# Antibody loops against maltose O-acetyltransferase

The target is bacterial maltose O-acetyltransferase: MALGGITIEDNVQIGPNVTLLTANHDIKQMNILNTKPIHIKQGAWIGARAIILPGITIGEHAIVGAGSVVTKSVANFDVVAGNPAKVIKRNGESHG

The starting antibody Fv, with its heavy chain (HC) and light chain (LC) each numbered sequentially: VH: EVQLVQSGGGLVKPGGSLRLSCAASGITLSDAAVSWVRQAPGKGLEWVSVIDNSGNIDYADSVKGRFTISRDNSKNTLYLQMNSLRAEDTAVYYCARDIEAPEAVQAFAYWGQGTLVTVSS VL: DIQMTQSPSSLSASVGDRVTITCRASQSVKVFLNWYQQKPGKAPKLLIYAADLLQSGVPSRFSGSGSETEFTLTISSLHPDDFATYYCQQSIGYAGLTFGQGTKVEIK

Predicted structure:
């Protein structure tokens, strides 16, 4: 599903039946440019049956628990789970 | 005061059927995933089935096609219909509810008292 | 299925001892590993979830660590109430949850 801007970086693992949604505000083709892209950064892990809503960035090495509905972007190294997904672990900052 | 009160167990012959019930108070079962977990006498724990807060259902391979999980939200009650019972289904059956929704990590914070099901000729 | 193997299967310890129980997964479960305590005739009690998060009401002498395939439950100073069987359980998938075989902690 690359239409509307899905970017998946290296070493991302995505479980079965994951849904990546890009927004379409209009059922007509002329509004396809209004899609909200998804960006899944390096090393992220997305569990089975997760749903990622439009415009979401999944941070580097972030973990999305199985069955989660991700409604907000996920910071690097965070673990989120649930519907709607909430941060259950903050693995801290990238070291730098 | 959270309570999960179970009923419906007993002795049944192979091939028979039983229906287990788990009535909740102090929490709402439909707010998180609820599961059945069983423990054969002297053995460890085995997950059996789940129904989540969206109504999605799944089963352990060992019981697929024979057991049916359901939830009656108006009664805040979880059920397990067990058909075609076998000797290896003999166990204490627990209902178990996930930790606080919406965390949904399938970590069972609330447990019923357990119901013994014995399948024997 | 993801197999969960606990070590040791049983141990004997004295009040005040530091106790360590390990749990190995046959494949990565990331951080989705929970620990339970069970006493005879009773339902299990959740101790630790998501590898290292302490459940409300559980004494701070219990702690968890690990990720991926190797996890540890530690009791820093064993109390009489802690003689029980302990189970790890993975929850990385939506379904197909599996428990370790259990570790019985007995009084020495």
């Amino acid at each position: 599903m690359a239409l509307g801007g899905i970017t998946i970086e290296d070493n991302v693992q995505i479980g079965p039946n994951v849904t990546l949604l890009t927004a379409n505000h209009d059922i007509k083709q002329m509004n396809i440019l209004n899609t909200k892209p998804i960006h899944i950064k390096q090393g992220a892990w997305i569990g089975a049956r997760a749903i990622i809503l439009p415009g979401i960035t999944i941070g580097e090495h972030a973990i999305v628990g199985a069955g989660s509905v991700v409604t907000k972007s996920v910071a690097n190294f965070d673990v989120v789970a649930g519907n709607p997904a909430k941060v259950i672990k903050r693995n801290g900052e990238s070291h730098g | 005061e959270v309570q999960l009160v179970q009923s419906g167990g007993g002795l049944v012959k192979p091939g028979g059927s039983l229906r287990l019930s788990c009535a909740a108070s102090g929490i709402t079962l439909s707010d998180a995933a609820v599961s059945w977990v069983r423990q054969a006498p002297g053995k460890g724990l085995e997950w059996v089935s789940v129904i989540d807060n969206s109504g999605n259902i799944d089963y352990a391979d060992s019981v697929k096609g024979r057991f049916t999980i359901s939830r009656d939200n108006s009664k805040n009650t979880l059920y397990l219909q067990m058909n075609s019972l076998r000797a290896e289904d003999t166990a204490v059956y627990y209902c178990a509810r996930d930790i606080e929704a919406p965390e949904a990590v399938q970590a069972f914070a609330y447990w019923g008292q357990g119901t013994l099901v014995t399948v024997s000729s | 299925d993801i197999q969960m193997t606990q070590s040791p299967s049983s141990l004997s310890a004295s009040v005040g001892d530091r106790v360590t129980i390990t749990c190995r997964a046959s494949q990565s479960v990331k951080v989705f590993l929970n620990w339970y305590q069970q006493k005879p005739g009773k339902a299990p009690k959740l101790l630790i979830y998501a590898a290292d998060l302490l459940q409300s009401g559980v004494p701070s002498r219990f702690s968890g660590s690990g990720s991926e395939t190797e996890f540890t439950l530690t009791i820093s100073s064993l109390h009489p109430d802690d003689f029980a069987t302990y189970y790890c359980q993975q929850s990385i998938g939506y379904a197909g949850l599996t428990f370790g075989q259990g570790t019985k902690v007995e009084i020495k």

All structures and binding outcomes here are a computer model's predictions, not measurements.

## The CDR-H3 loop and nearby light-chain sites

Step 1. What happens to predicted binding with HC P102N, E103Q and V105L?

Result: It goes up, and this variant becomes the template, the best design so far, on which further substitutions are made. HC P102 only grazed the target, whereas N102 rests against target G82 and N83. HC L105 reaches further than valine to pack on target A81 and I88, while Q103 has no steady contact. Closer packing probably helps, but the three substitutions share the credit.

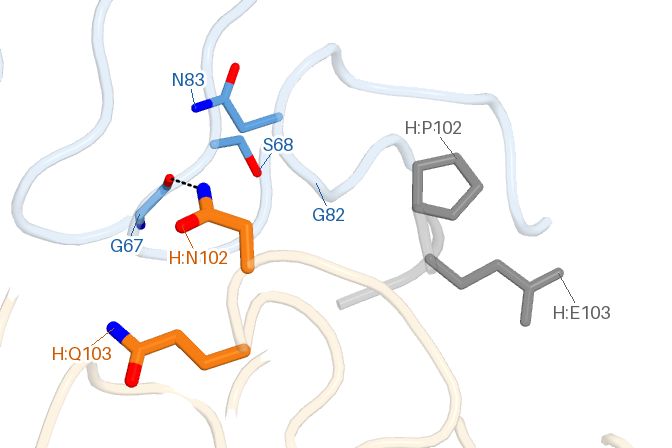
HC P102N and E103Q near target G82 and N83, with the old binder overlaid on the new pose, old side chains in gray, new ones in orange and target residues in blue. Each close-up shows one of several predicted models, with close polar atoms joined by dashes; only those that persist from model to model count as bonds in the text.

Step 2. Do HC N102V, HC A104V and LC L53W strengthen or weaken the modelled association?

Result: They weaken it greatly. In the template, HC N102 meets target G82 and N83, HC A104 meets A81, and LC L53 meets K89. The variant cannot be placed confidently, so the cause is unclear.

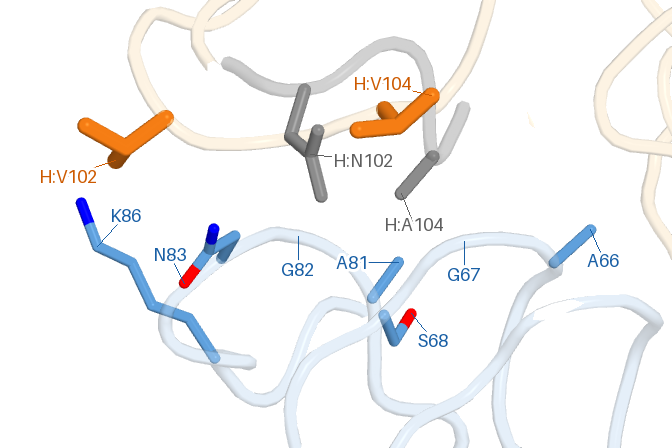
HC N102V and A104V, overlaid on the template's pose near target A81, G82 and N83.

Step 3. Can a variant with HC N102F, LC K30R and LC I92L out-bind the template in the model?

Result: No, it falls far short. LC K30 and I92 both lay against the ring of target W45, and HC N102 against target G82 and N83. Even the conservative substitutions change side-chain shape, but without a reliable pose none can be singled out.

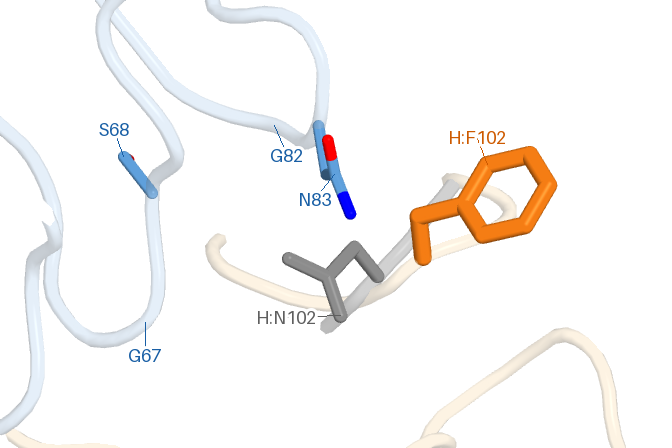
HC N102F near target G67, S68, G82 and N83.

## The light-chain loops and the heavy-chain CDRs

Step 4. Should we worry that LC V31M and Y94Q might harm binding?

Result: Yes, binding is predicted to worsen. LC Q94 keeps the tyrosine's contact with target R49, hydrogen-bonds to it and also touches A66. LC M31 extends from target V79 to I88, while HC L105 loses its packing on I88. The longer methionine may intrude on the leucine's place.

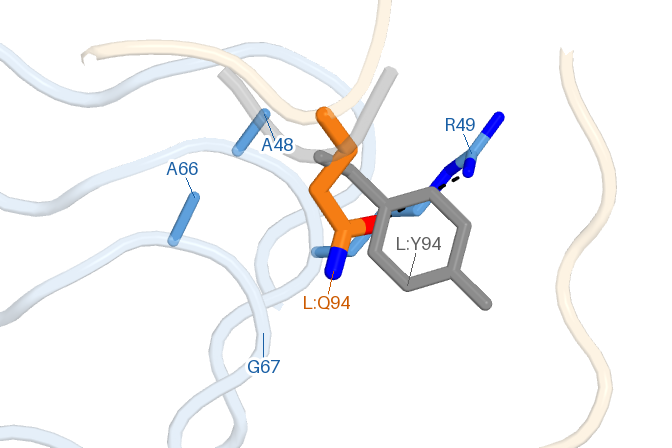
LC Y94Q near target R49 and A66.

Step 5. How does computed binding respond to HC N53F, LC F32Y and LC A50K?

Result: It drops sharply, and no dependable pose emerges. HC N53 only brushed target N83, but LC F32 covered target W45, I63 and G65, and LC A50 made a backbone hydrogen bond to target K89. A hydroxyl on that nonpolar patch, or a positive charge beside K89, could be costly.

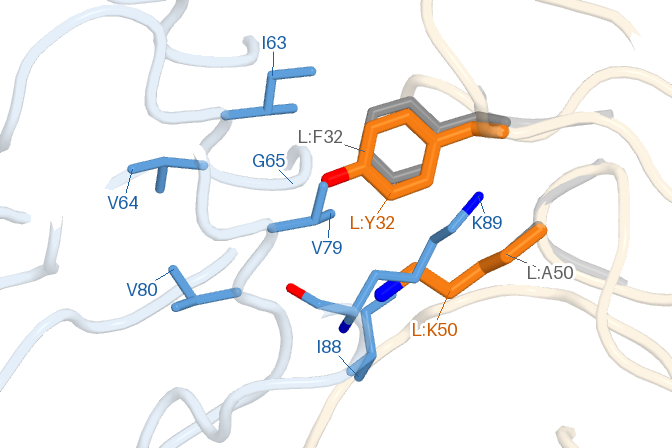
LC F32Y and A50K, overlaid on the template's pose near target I63, V79 and K89.

Step 6. Is the predicted association stronger or weaker with HC S54Y, HC D58E and LC L53W?

Result: Much weaker, with the antibody's placement uncertain. HC S54 and D58 had only glancing contacts with target N83 and R49, respectively, while LC L53 lay against target K89. L53W also appears in step 2, so its bulk is a suspect, though it is never tested alone.

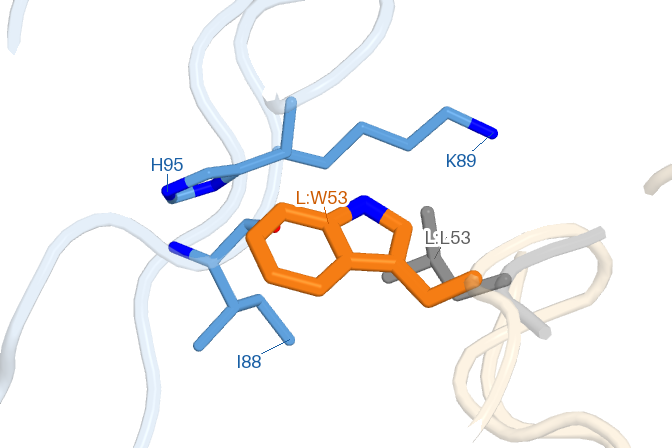
LC L53W near target I88, K89 and H95.

Step 7. Are HC N102L and LC F32R expected to beat the template?

Result: No, they trail it badly and yield no trustworthy pose. Arginine puts a charge where LC F32 covered target W45, I63 and G65, a plausible mismatch. Replacing HC N102, which sat against target G82 and N83, may also contribute.

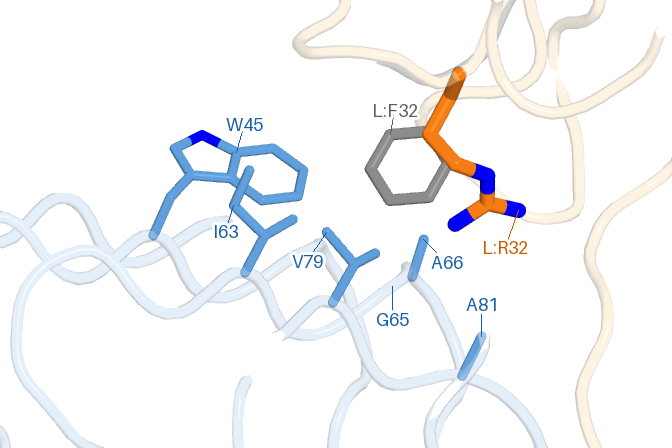
LC F32R, overlaid on the template's pose near target W45, I63 and V79.

Step 8. Is LC Y94Q on its own a threat to binding?

Result: No, predicted binding stays about the same, and the template is retained. Glutamine packs on target R49 as tyrosine did, and its added hydrogen bond brings no clear gain. This points to LC V31M as the likely liability in step 4.

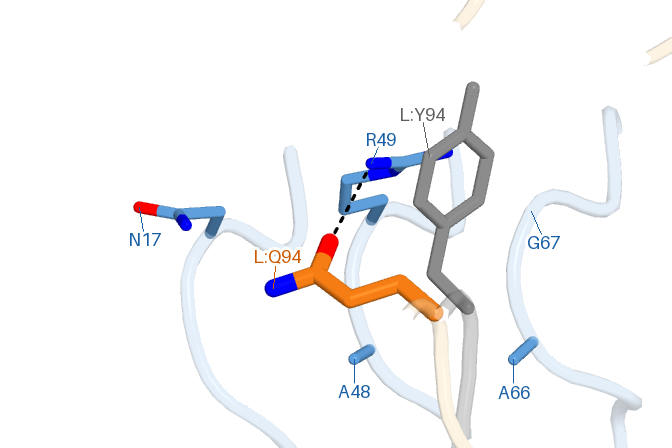
LC Y94Q beside target A48, R49 and A66.

Step 9. What do HC N102Q and LC I92F do to modelled binding?

Result: It falls steeply. Both enlarge residues already in contact, HC N102 with target G82 and N83, and LC I92 with target W45. Crowding is possible, but there is no credible pose in which to check it.

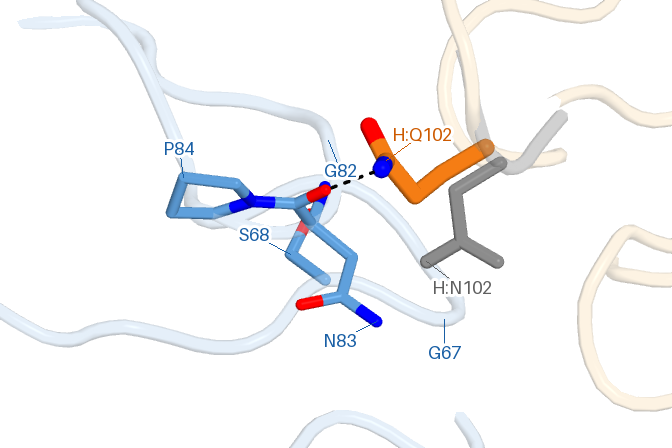
HC N102Q near target G82, N83 and P84.

## Around target R49, V79 and K89

Step 10. Do HC Q106G and LC G93D tighten or loosen the predicted association?

Result: They tighten it, and both enter the template. LC G93 hardly met target A66, whereas D93 packs on it and forms a salt bridge with target R49. That charge pairing is the visible explanation. HC 106 has no steady contact before or after, but glycine could help by changing the loop's flexibility.

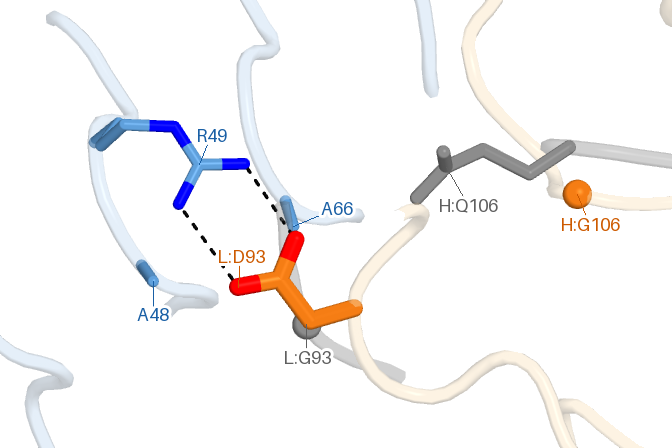
LC G93D and HC Q106G, with target A48, R49 and A66.

Step 11. Can LC V31W outdo the template in predicted binding?

Result: No, it does far worse. LC V31 fitted against target I63 and V79. Tryptophan loses both and lies against target K89 instead, suggesting that its ring is too large for the valine's site.

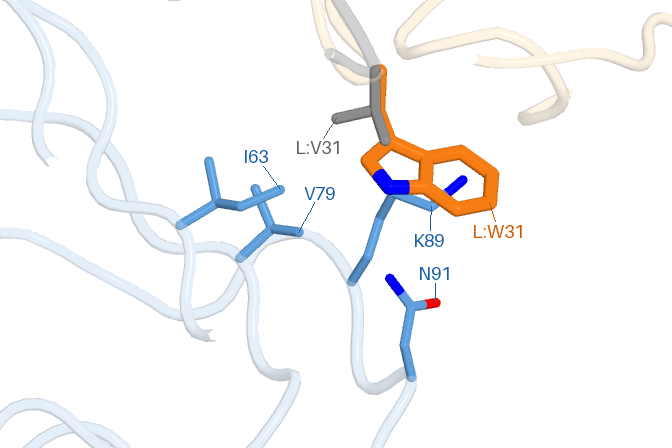
LC V31W near target I63, V79 and K89.

Step 12. Is there reason for concern about LC D52G, L53N and I92F?

Result: Yes, binding is predicted to suffer greatly, and the pose is unresolved. Glycine removes the charge that paired LC D52 with target K89. LC L53 had only skimmed target I88, while LC I92 lay on target W45. The lost salt bridge is a plausible cause, but I92F also features in the decline at step 9.

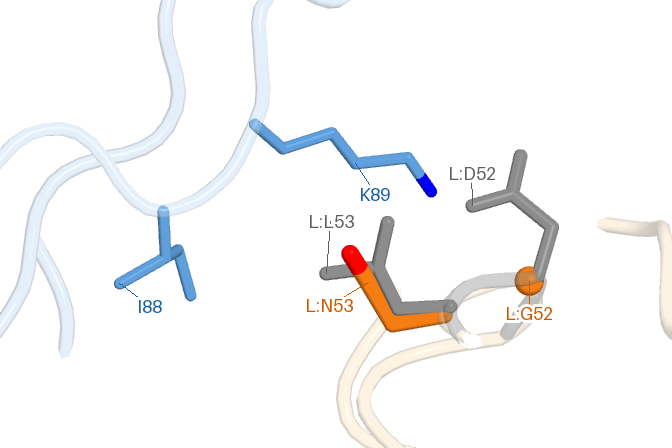
LC L53N and D52G, overlaid on the template's pose near target I88 and K89.

## CDR-H3, CDR-H1 and CDR-L1

Step 13. Which way does predicted binding move with HC A104L?

Result: Up, and the template takes this substitution. HC A104 had no steady contact in the preceding template, but leucine reaches target G67 and G82, where the absence of side chains presumably leaves room. HC Q103 also gains a backbone-to-backbone hydrogen bond with target G82, and LC Y94 now packs on target A66.

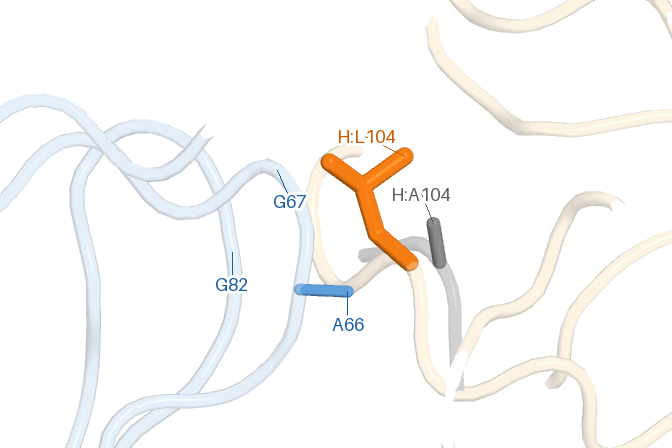
HC A104L near target A66, G67 and G82.

Step 14. Does HC A33V weaken or strengthen the computed association?

Result: It strengthens it and is carried forward. Neither residue steadily touches the target at this CDR-H1 position, and HC L105 even loses its packing on target I88. The contacts do not explain the gain.

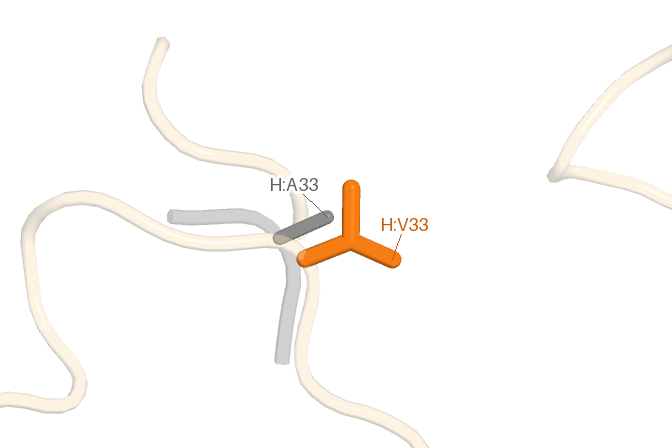
HC A33V, with no target residue close enough to be drawn.

Step 15. Can HC L105V, which restores the starting residue, out-bind the template in the model?

Result: No, it falls short. Both residues only graze target A81 and I88, so the contacts show little difference. Leucine's extra reach may still matter, consistent with step 1.

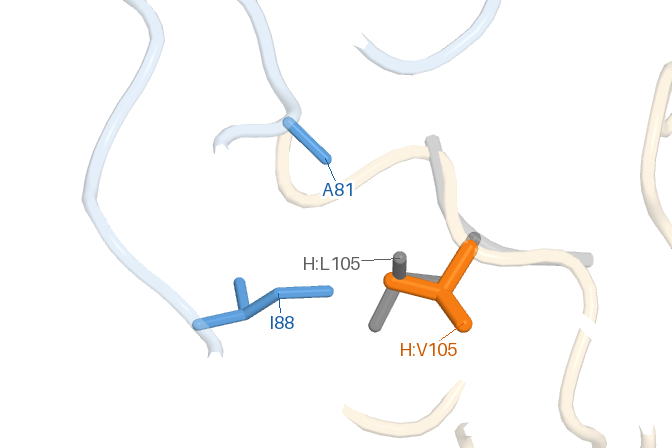
HC L105V near target A81 and I88.

Step 16. Should we be wary of LC V31L?

Result: Yes, binding is expected to decline. LC L31 keeps the valine's contact with target V79 and adds I63 and K89, while HC L105 regains target I88. The extra contacts do not pay off. As with methionine and tryptophan, a side chain larger than valine seems to fit less well.

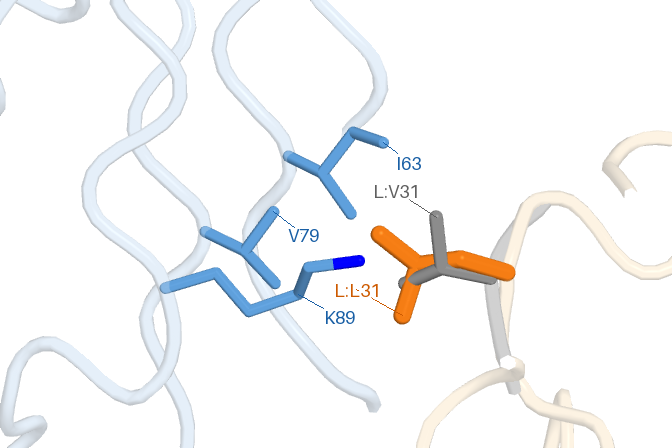
LC V31L near target I63, V79 and K89.

## The interface as a whole

The best design is the template from step 14, with a confidently modelled interface and much better predicted binding than the start. It carries HC A33V, P102N, E103Q, A104L, V105L and Q106G, plus LC G93D.

Its sequence: VH: EVQLVQSGGGLVKPGGSLRLSCAASGITLSDAVVSWVRQAPGKGLEWVSVIDNSGNIDYADSVKGRFTISRDNSKNTLYLQMNSLRAEDTAVYYCARDIEANQLLGAFAYWGQGTLVTVSS VL: DIQMTQSPSSLSASVGDRVTITCRASQSVKVFLNWYQQKPGKAPKLLIYAADLLQSGVPSRFSGSGSETEFTLTISSLHPDDFATYYCQQSIDYAGLTFGQGTKVEIK

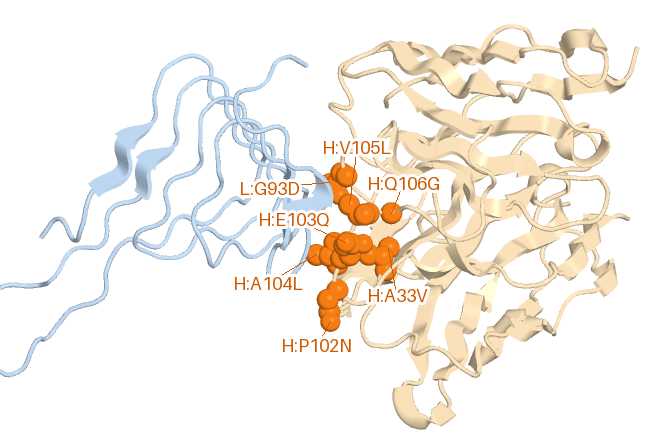
The final complex, with the target in pale blue, the binder in pale orange and side chains that differ from the start as orange spheres.

The predictions favor a close-fitting, largely nonpolar cover over target W45, I63, G65 and V79, supplied by aromatic LC F32, compact V31, branched I92 and the hydrocarbon stretch of K30. Acidic partners suit the flanking positive charges: LC D93 for target R49, and LC D52 for target K89, which also contacts LC L53 and the backbone of A50. LC 94 tolerates tyrosine or glutamine, at least before D93 is added.

In CDR-H3, the predictions favor leucine at HC 104 against target G67 and G82, with backbone hydrogen bonds from HC N102 and Q103 to target N83 and G82. They also prefer leucine to valine at HC 105, and valine to alanine at HC 33.

The clearest thing to avoid is enlarging LC V31. Replacing HC N102 or LC F32, D52, L53 or I92 also looks risky, although those substitutions always came in combinations, so their individual effects remain uncertain.